# Side-chain swaps in a nanobody against ExbD

The target is the biopolymer transporter ExbD from the Telluria group.

Target sequence: MDDSLHVRVTDDETISIDGRVMAGNAELVDALRSALRDNPNVALVIEPVKPEHYAGVAKVIYASQRAGVPVENLRYATGNA

Starting nanobody, numbered sequentially along the chain: EVQLLESGGGEVQPGGSLRLSCAASGFTISNYISSWYRQAPGKQREWVSTILSSGITGYAESVKGRFTISRDNAKNTLYLQMSSLRAEDTAVYYCATNNLRHSTQSSPPEVYWGQGTLVTVKP

In silico complex, binder last:
Amino acid sequence: MDDSLHVRVTDDETISIDGRVMAGNAELVDALRSALRDNPNVALVIEPVKPEHYAGVAKVIYASQRAGVPVENLRYATGNA
Amino acid sequence: EVQLLESGGGEVQPGGSLRLSCAASGFTISNYISSWYRQAPGKQREWVSTILSSGITGYAESVKGRFTISRDNAKNTLYLQMSSLRAEDTAVYYCATNNLRHSTQSSPPEVYWGQGTLVTVKP
């Protein structure tokens, strides 16, 4: 039912999935590719802690597109922003 | 009433250039994430480039340095300037927009797609 992966953007340099901080863009892309292999319909929920972390959000969006997450599956969570 | 209309495709020699356009109507394109995708015959759709509402751009590794995405807000139009074209760039090119909404079930994102424009790079 909730087929989503939550990617937390703590600041423009700190991006985490399930509490694990990504070491860089390559690890982020690999994580998203792995999630997409497990569920081709995965919804990617981008969760910035603050709304001004535009560069961090941009990194997640670009990594998602490199990994092949359909653009229609992108979501933005405003609860912590 | 909402429409994205691609244009500018055509046949070109290797090493040539084309500029694709995507004219938006029924919404303000600068409020959306705007992307180009391409699909060659028999292949899956491939991400090419994205420009955020903020103006920050990103590119697939295969096109970085050769393609430039841009947006003209006064004309409500997205562009893709392609140069140093190669045979593997042959595809139907699509523009797409996404306004990214909250992840709740009550308000899914508005995602719009164009019909596509064909780019053929001669072998």

None of these binders has been made or assayed, so all structures and outcomes are computed predictions.

## Leu52Gln and Arg101Pro

The binder's Leu52, in CDR2, rests against target Ala58 and Ile61, while its Arg101, in CDR3, forms a backbone-to-backbone hydrogen bond with target Tyr76. Swapping them for glutamine and proline ranks worse than the parent sequence, meaning the best design so far, which is kept until a variant outranks it. No reliable binding pose emerges. Glutamine may be too polar for this patch, and proline lacks a backbone hydrogen to donate.

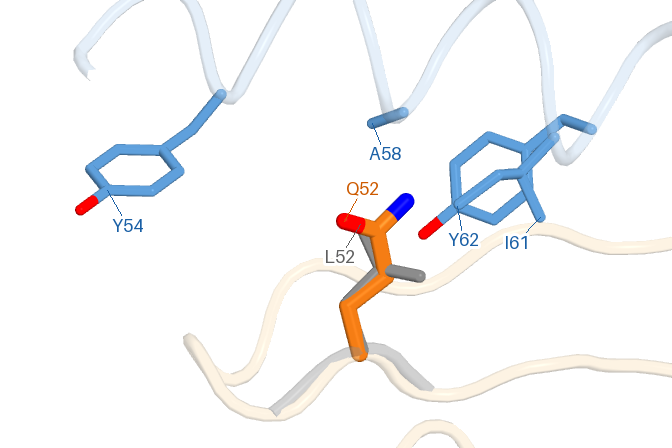
Leu52Gln overlaid on the parent pose, with the old side chain gray, the new one orange, and target Tyr54, Ala58, Ile61 and Tyr62 blue. Only one of the repeated predictions is pictured each time, with dashes for its possible hydrogen bonds; only those that persist from model to model count as bonds in the text.

## Gly58Tyr and Pro109Glu

Binder Gly58 hydrogen-bonds through its backbone to target Tyr62, and binder Pro109 lies against target Arg75. The variant ranks worse, and its placement is uncertain. Glycine and proline both have unusual backbone preferences, so either swap could reshape a loop.

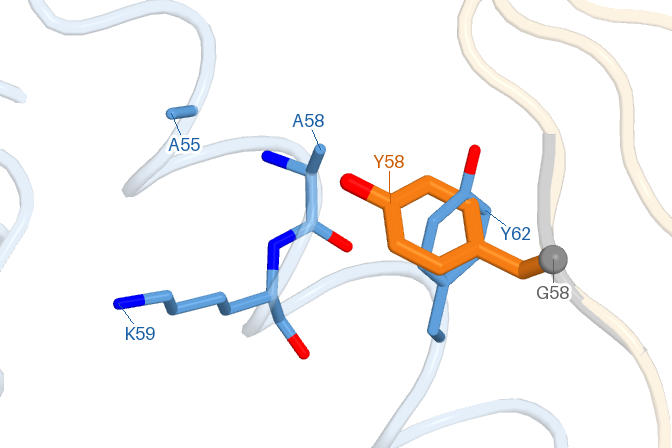
Gly58Tyr on the parent pose, near target Ala58, Lys59 and Tyr62.

## Thr57Leu and Pro109Glu

The same proline swap now accompanies one at binder Thr57, whose backbone also bonds to target Tyr62. This pair too ranks worse, with no dependable pose. Glutamate might be expected to attract target Arg75, but neither pairing shows a net benefit.

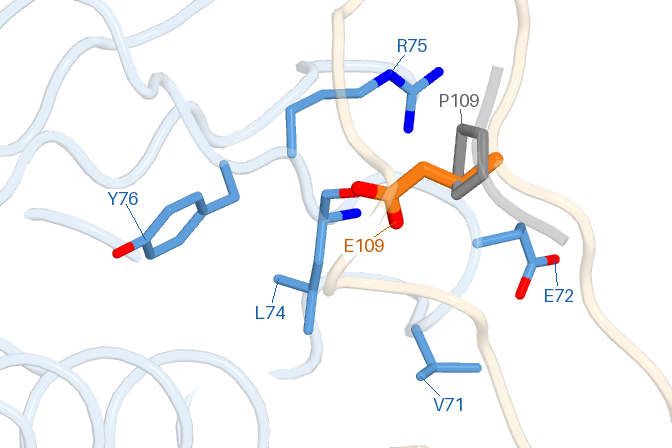
Pro109Glu on the parent pose, near target Glu72, Leu74 and Arg75.

## Leu52Tyr and Arg101Ile

Tyrosine replaces the binder leucine touching target Ala58 and Ile61, and isoleucine replaces the arginine bonded to target Tyr76. The result ranks worse and cannot be placed with confidence. The ring may crowd the helix, or branched isoleucine may disturb the backbone pairing.

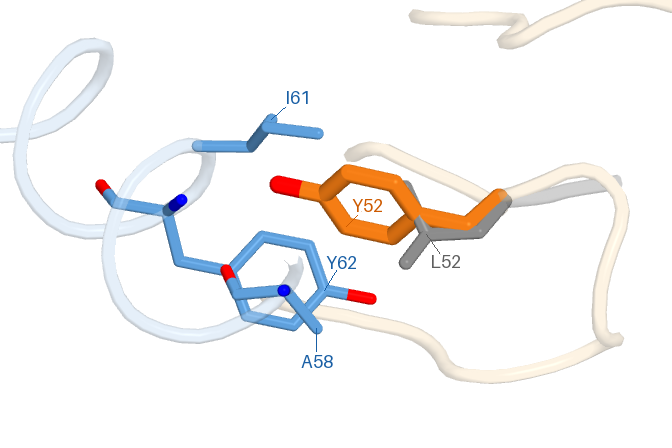
Leu52Tyr on the parent pose, beside target Ala58, Ile61 and Tyr62.

## Leu52Phe and Tyr59Phe

Phenylalanine replaces both binder Leu52, on that same helical patch, and binder Tyr59, which grazes target Arg66. The variant ranks worse, leaving its contacts unclear. Position 52 stays hydrophobic, so shape may matter there, although the hydroxyl lost at 59 could also contribute.

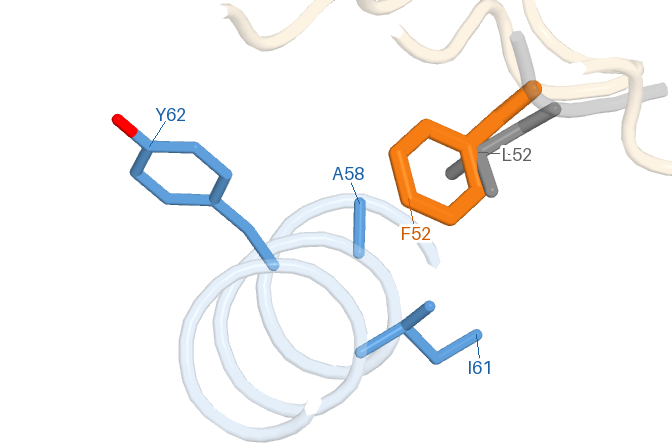
Leu52Phe beside target Ala58, Ile61 and Tyr62.

## Val111Tyr

Binder Val111 sits against target Glu72. Tyrosine here, with no other change, ranks worse. No convincing pose forms, perhaps because the ring needs more room than the site offers.

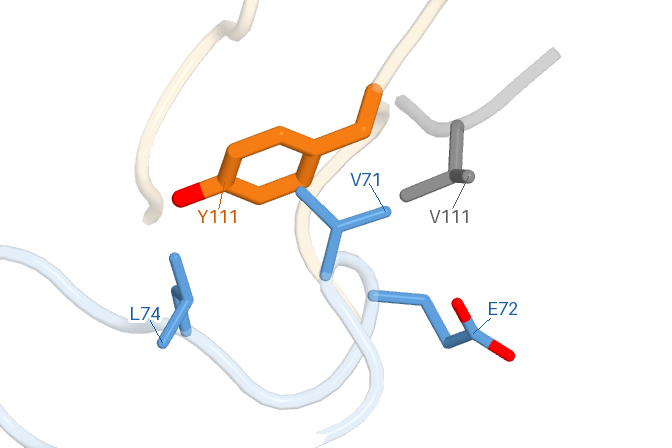
Val111Tyr beside target Val71, Glu72 and Leu74.

## Ile56Thr and Ser103Gly

Binder Ile56 brushes target Ala58 and Tyr62, while binder Ser103 contacts target Val45 and Arg75. Together the swaps rank worse, and the pose is unresolved. Glycine may loosen CDR3, but its effect cannot be separated from threonine's here.

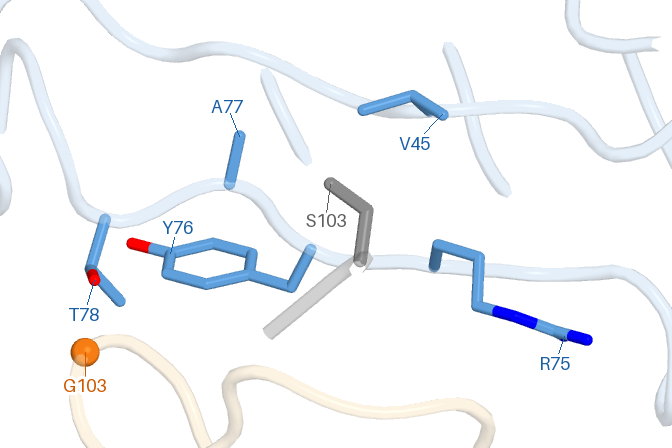
Ser103Gly on the parent pose, near target Val45, Arg75 and Tyr76.

## Gly58His and Arg101Gly

Binder Gly58 and Arg101 use their backbones to bond with target Tyr62 and Tyr76, respectively. Replacing both ranks worse and gives no trustworthy pose. Added bulk at 58 or added flexibility at 101 could misalign those bonds.

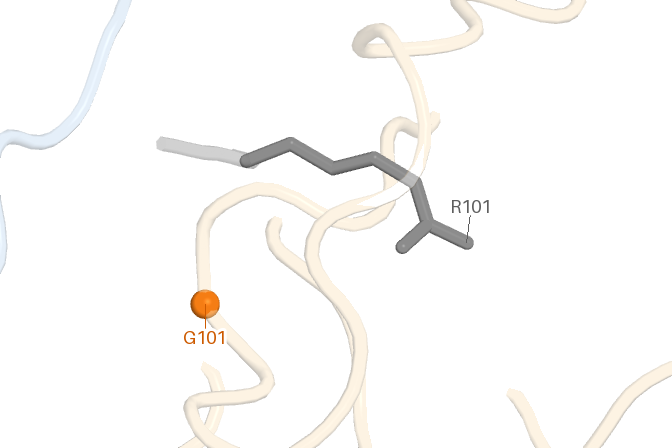
Arg101Gly on the parent pose, with no target residue close enough to draw.

## Asn98Ser and Val111Ala

Binder Asn98 hydrogen-bonds to the backbone of target Val71, and binder Val111 meets the target's neighboring Glu72. With both shortened, the design ranks worse. Its contacts are uncertain, but the smaller side chains may fall short of the surface.

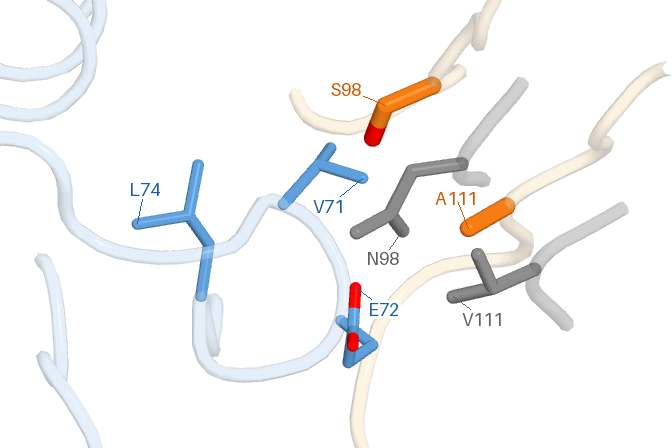
Asn98Ser and Val111Ala near target Val71, Glu72 and Leu74.

## Ser54Asp and Ile56Ser

Binder Ser54 has no consistent partner, and binder Ile56 only skims target Ala58 and Tyr62. This variant ranks worse, without a settled pose. Such sparse contacts do not explain the result.

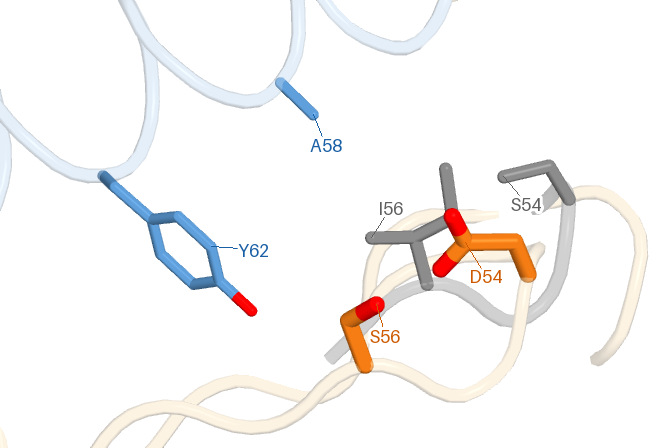
Ser54Asp and Ile56Ser near target Ala58 and Tyr62.

## Asn98Phe and Ser103Gly

Phenylalanine replaces the binder asparagine bonded to target Val71, and glycine replaces the serine touching target Val45 and Arg75. The combination ranks better and becomes the parent sequence.

Binder Phe98 packs against target Val71 and Leu74, and binder Ser35, Trp47 and Thr50 gain hydrogen bonds to target Gln65. Meanwhile, binder Leu100 and Pro109 leave target Arg75, and binder Trp113 leaves target Val71. Covering a hydrophobic patch with a ring plausibly outweighs these losses, though the two swaps are judged together.

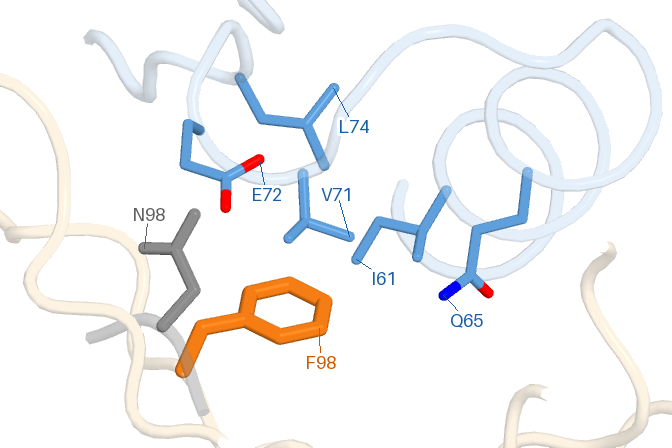
Asn98Phe among target Ile61, Gln65, Val71 and Leu74.

## Ile56Ser and Gln105Leu

In the new parent sequence, binder Ile56 packs against target Tyr62 and makes a backbone hydrogen bond to it, while binder Gln105 touches target Ala77. The variant ranks better, so both swaps carry forward.

The pose shifts: binder Ser56 has no lasting contact, and binder Leu105 meets target Tyr54 and Tyr76. Binder Ile33 gains target Ala58 and Ile61, and binder Phe98 also reaches Ile61, but the three recently gained bonds to target Gln65 disappear. Broader hydrophobic packing may explain the gain, with either swap enabling the shift.

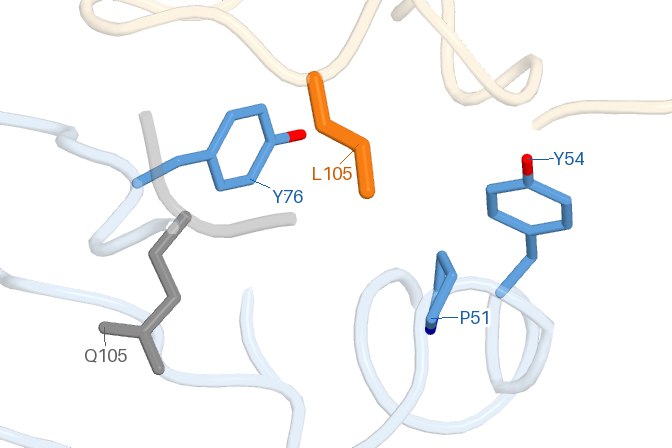
Gln105Leu near target Pro51, Tyr54 and Tyr76, with the old binder overlaid on the new pose.

## Phe98Ile

Binder Phe98 now spans target Ile61, Val71 and Leu74. Isoleucine in its place ranks far worse, so phenylalanine stays.

Ile98 keeps the first two contacts but misses Leu74. The pose moves, separating binder His102 from target Pro51 and breaking the bond from binder Ser107 to the backbone of target Tyr76. Hydrophobicity alone seems insufficient, and the larger, flat ring may help position the whole loop.

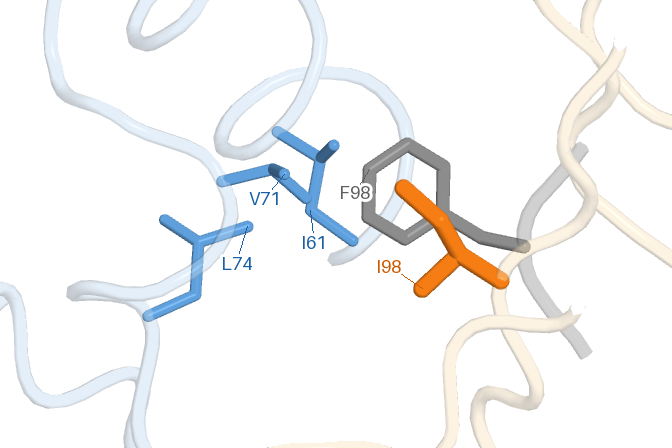
Phe98Ile beside target Ile61, Val71 and Leu74.

## Ile33Leu and Pro109Leu

Binder Ile33, in CDR1, touches target Ala58, Ile61 and Tyr62, while binder Pro109 touches target Leu74 and Tyr76. With leucine at both, the design ranks about level, and the parent sequence is retained.

Binder Leu33 loses target Tyr62, whereas binder Leu109 adds target Ile61. Binder Phe98 and His102 lose target Leu74 and Pro51, respectively. The packing seems redistributed without net gain, which also suggests that Phe98 offers more than that one contact.

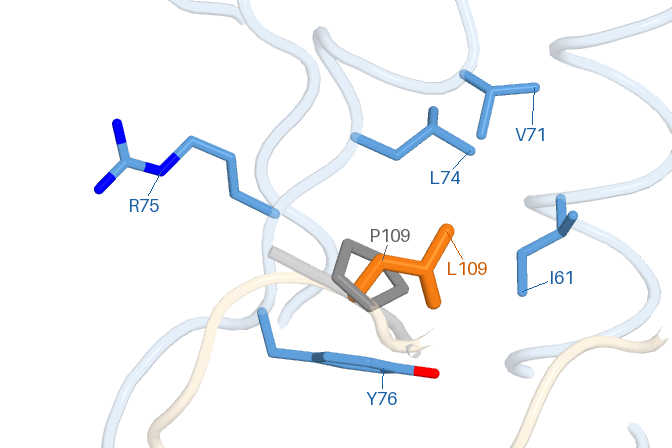
Pro109Leu near target Ile61, Leu74 and Tyr76.

## Gly103Ser

Binder Gly103 makes no regular contact with the target. Restoring serine ranks better and gives the next parent sequence.

Ser103 merely grazes target Thr78, yet binder Ser35, Trp47 and Thr50 regain their bonds to target Gln65, while binder Leu52 loses target Ala58. Serine probably acts indirectly by restraining CDR3. Its advantage hints that phenylalanine drove the earlier gain from Asn98Phe with Ser103Gly.

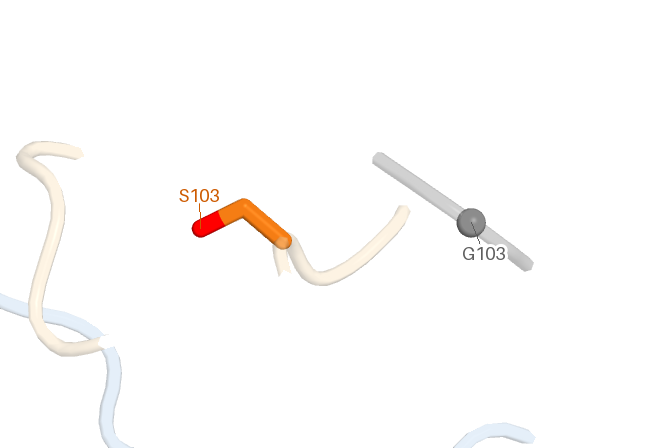
Gly103Ser with the old binder overlaid on the new pose and no target residue near enough to draw.

## Gly58Leu and Thr104Ser

Binder Gly58 now lightly touches target Tyr62, and binder Thr104 has no stable partner. The pair ranks far worse and is dropped. No credible pose emerges. Every variant replacing Gly58 ranks worse, suggesting a need for glycine's size or flexibility, although each carries a second swap.

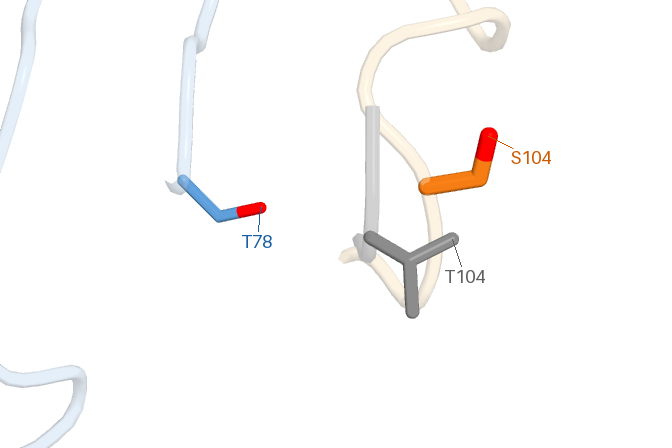
Thr104Ser on the parent pose, near target Thr78.

## Ile56Ser, Asn98Phe and Gln105Leu together

The best design is the Gly103Ser variant, which differs from the start by these three swaps. It ranks far better than the start, and its interface is predicted with moderate confidence.

Final sequence: EVQLLESGGGEVQPGGSLRLSCAASGFTISNYISSWYRQAPGKQREWVSTILSSGSTGYAESVKGRFTISRDNAKNTLYLQMSSLRAEDTAVYYCATFNLRHSTLSSPPEVYWGQGTLVTVKP

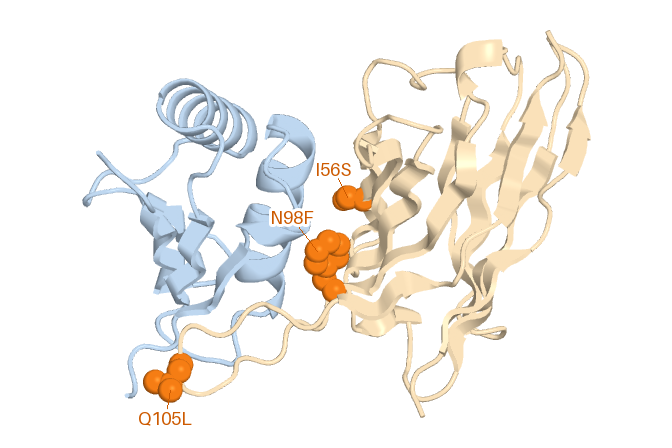
The final complex, with the target pale blue, the binder pale orange, and side chains that differ from the start as orange spheres.

## What ExbD wants from a binder

The predictions favor hydrophobic cover for the target's helical surface. The clearest preference is phenylalanine at binder position 98, against target Ile61 and Val71. Aliphatic binder residues Ile33, Leu52 and Leu100 cover the stretch from target Tyr54 to Tyr62, supported nearby by the framework aromatics Tyr37, Trp47 and Trp113.

Polar groups complete the modelled site. Binder Ser35, Tyr37, Trp47 and Thr50 hydrogen-bond to target Gln65, and binder Arg45 forms a salt bridge with target Glu72. Binder Asn99 and Ser106 hold target Tyr76 through backbone hydrogen bonds, while binder His102 and Pro109 pack against it.

Elsewhere in the binder, the predictions prefer serine to glycine at 103, and favor Ser56 with Leu105 as a pair, the leucine finally resting on target Ala81. They disfavor isoleucine at 98 and tyrosine at 111. On the weaker evidence of paired swaps, they also discourage replacing Leu52, Gly58 or Arg101, or placing glutamate at 109.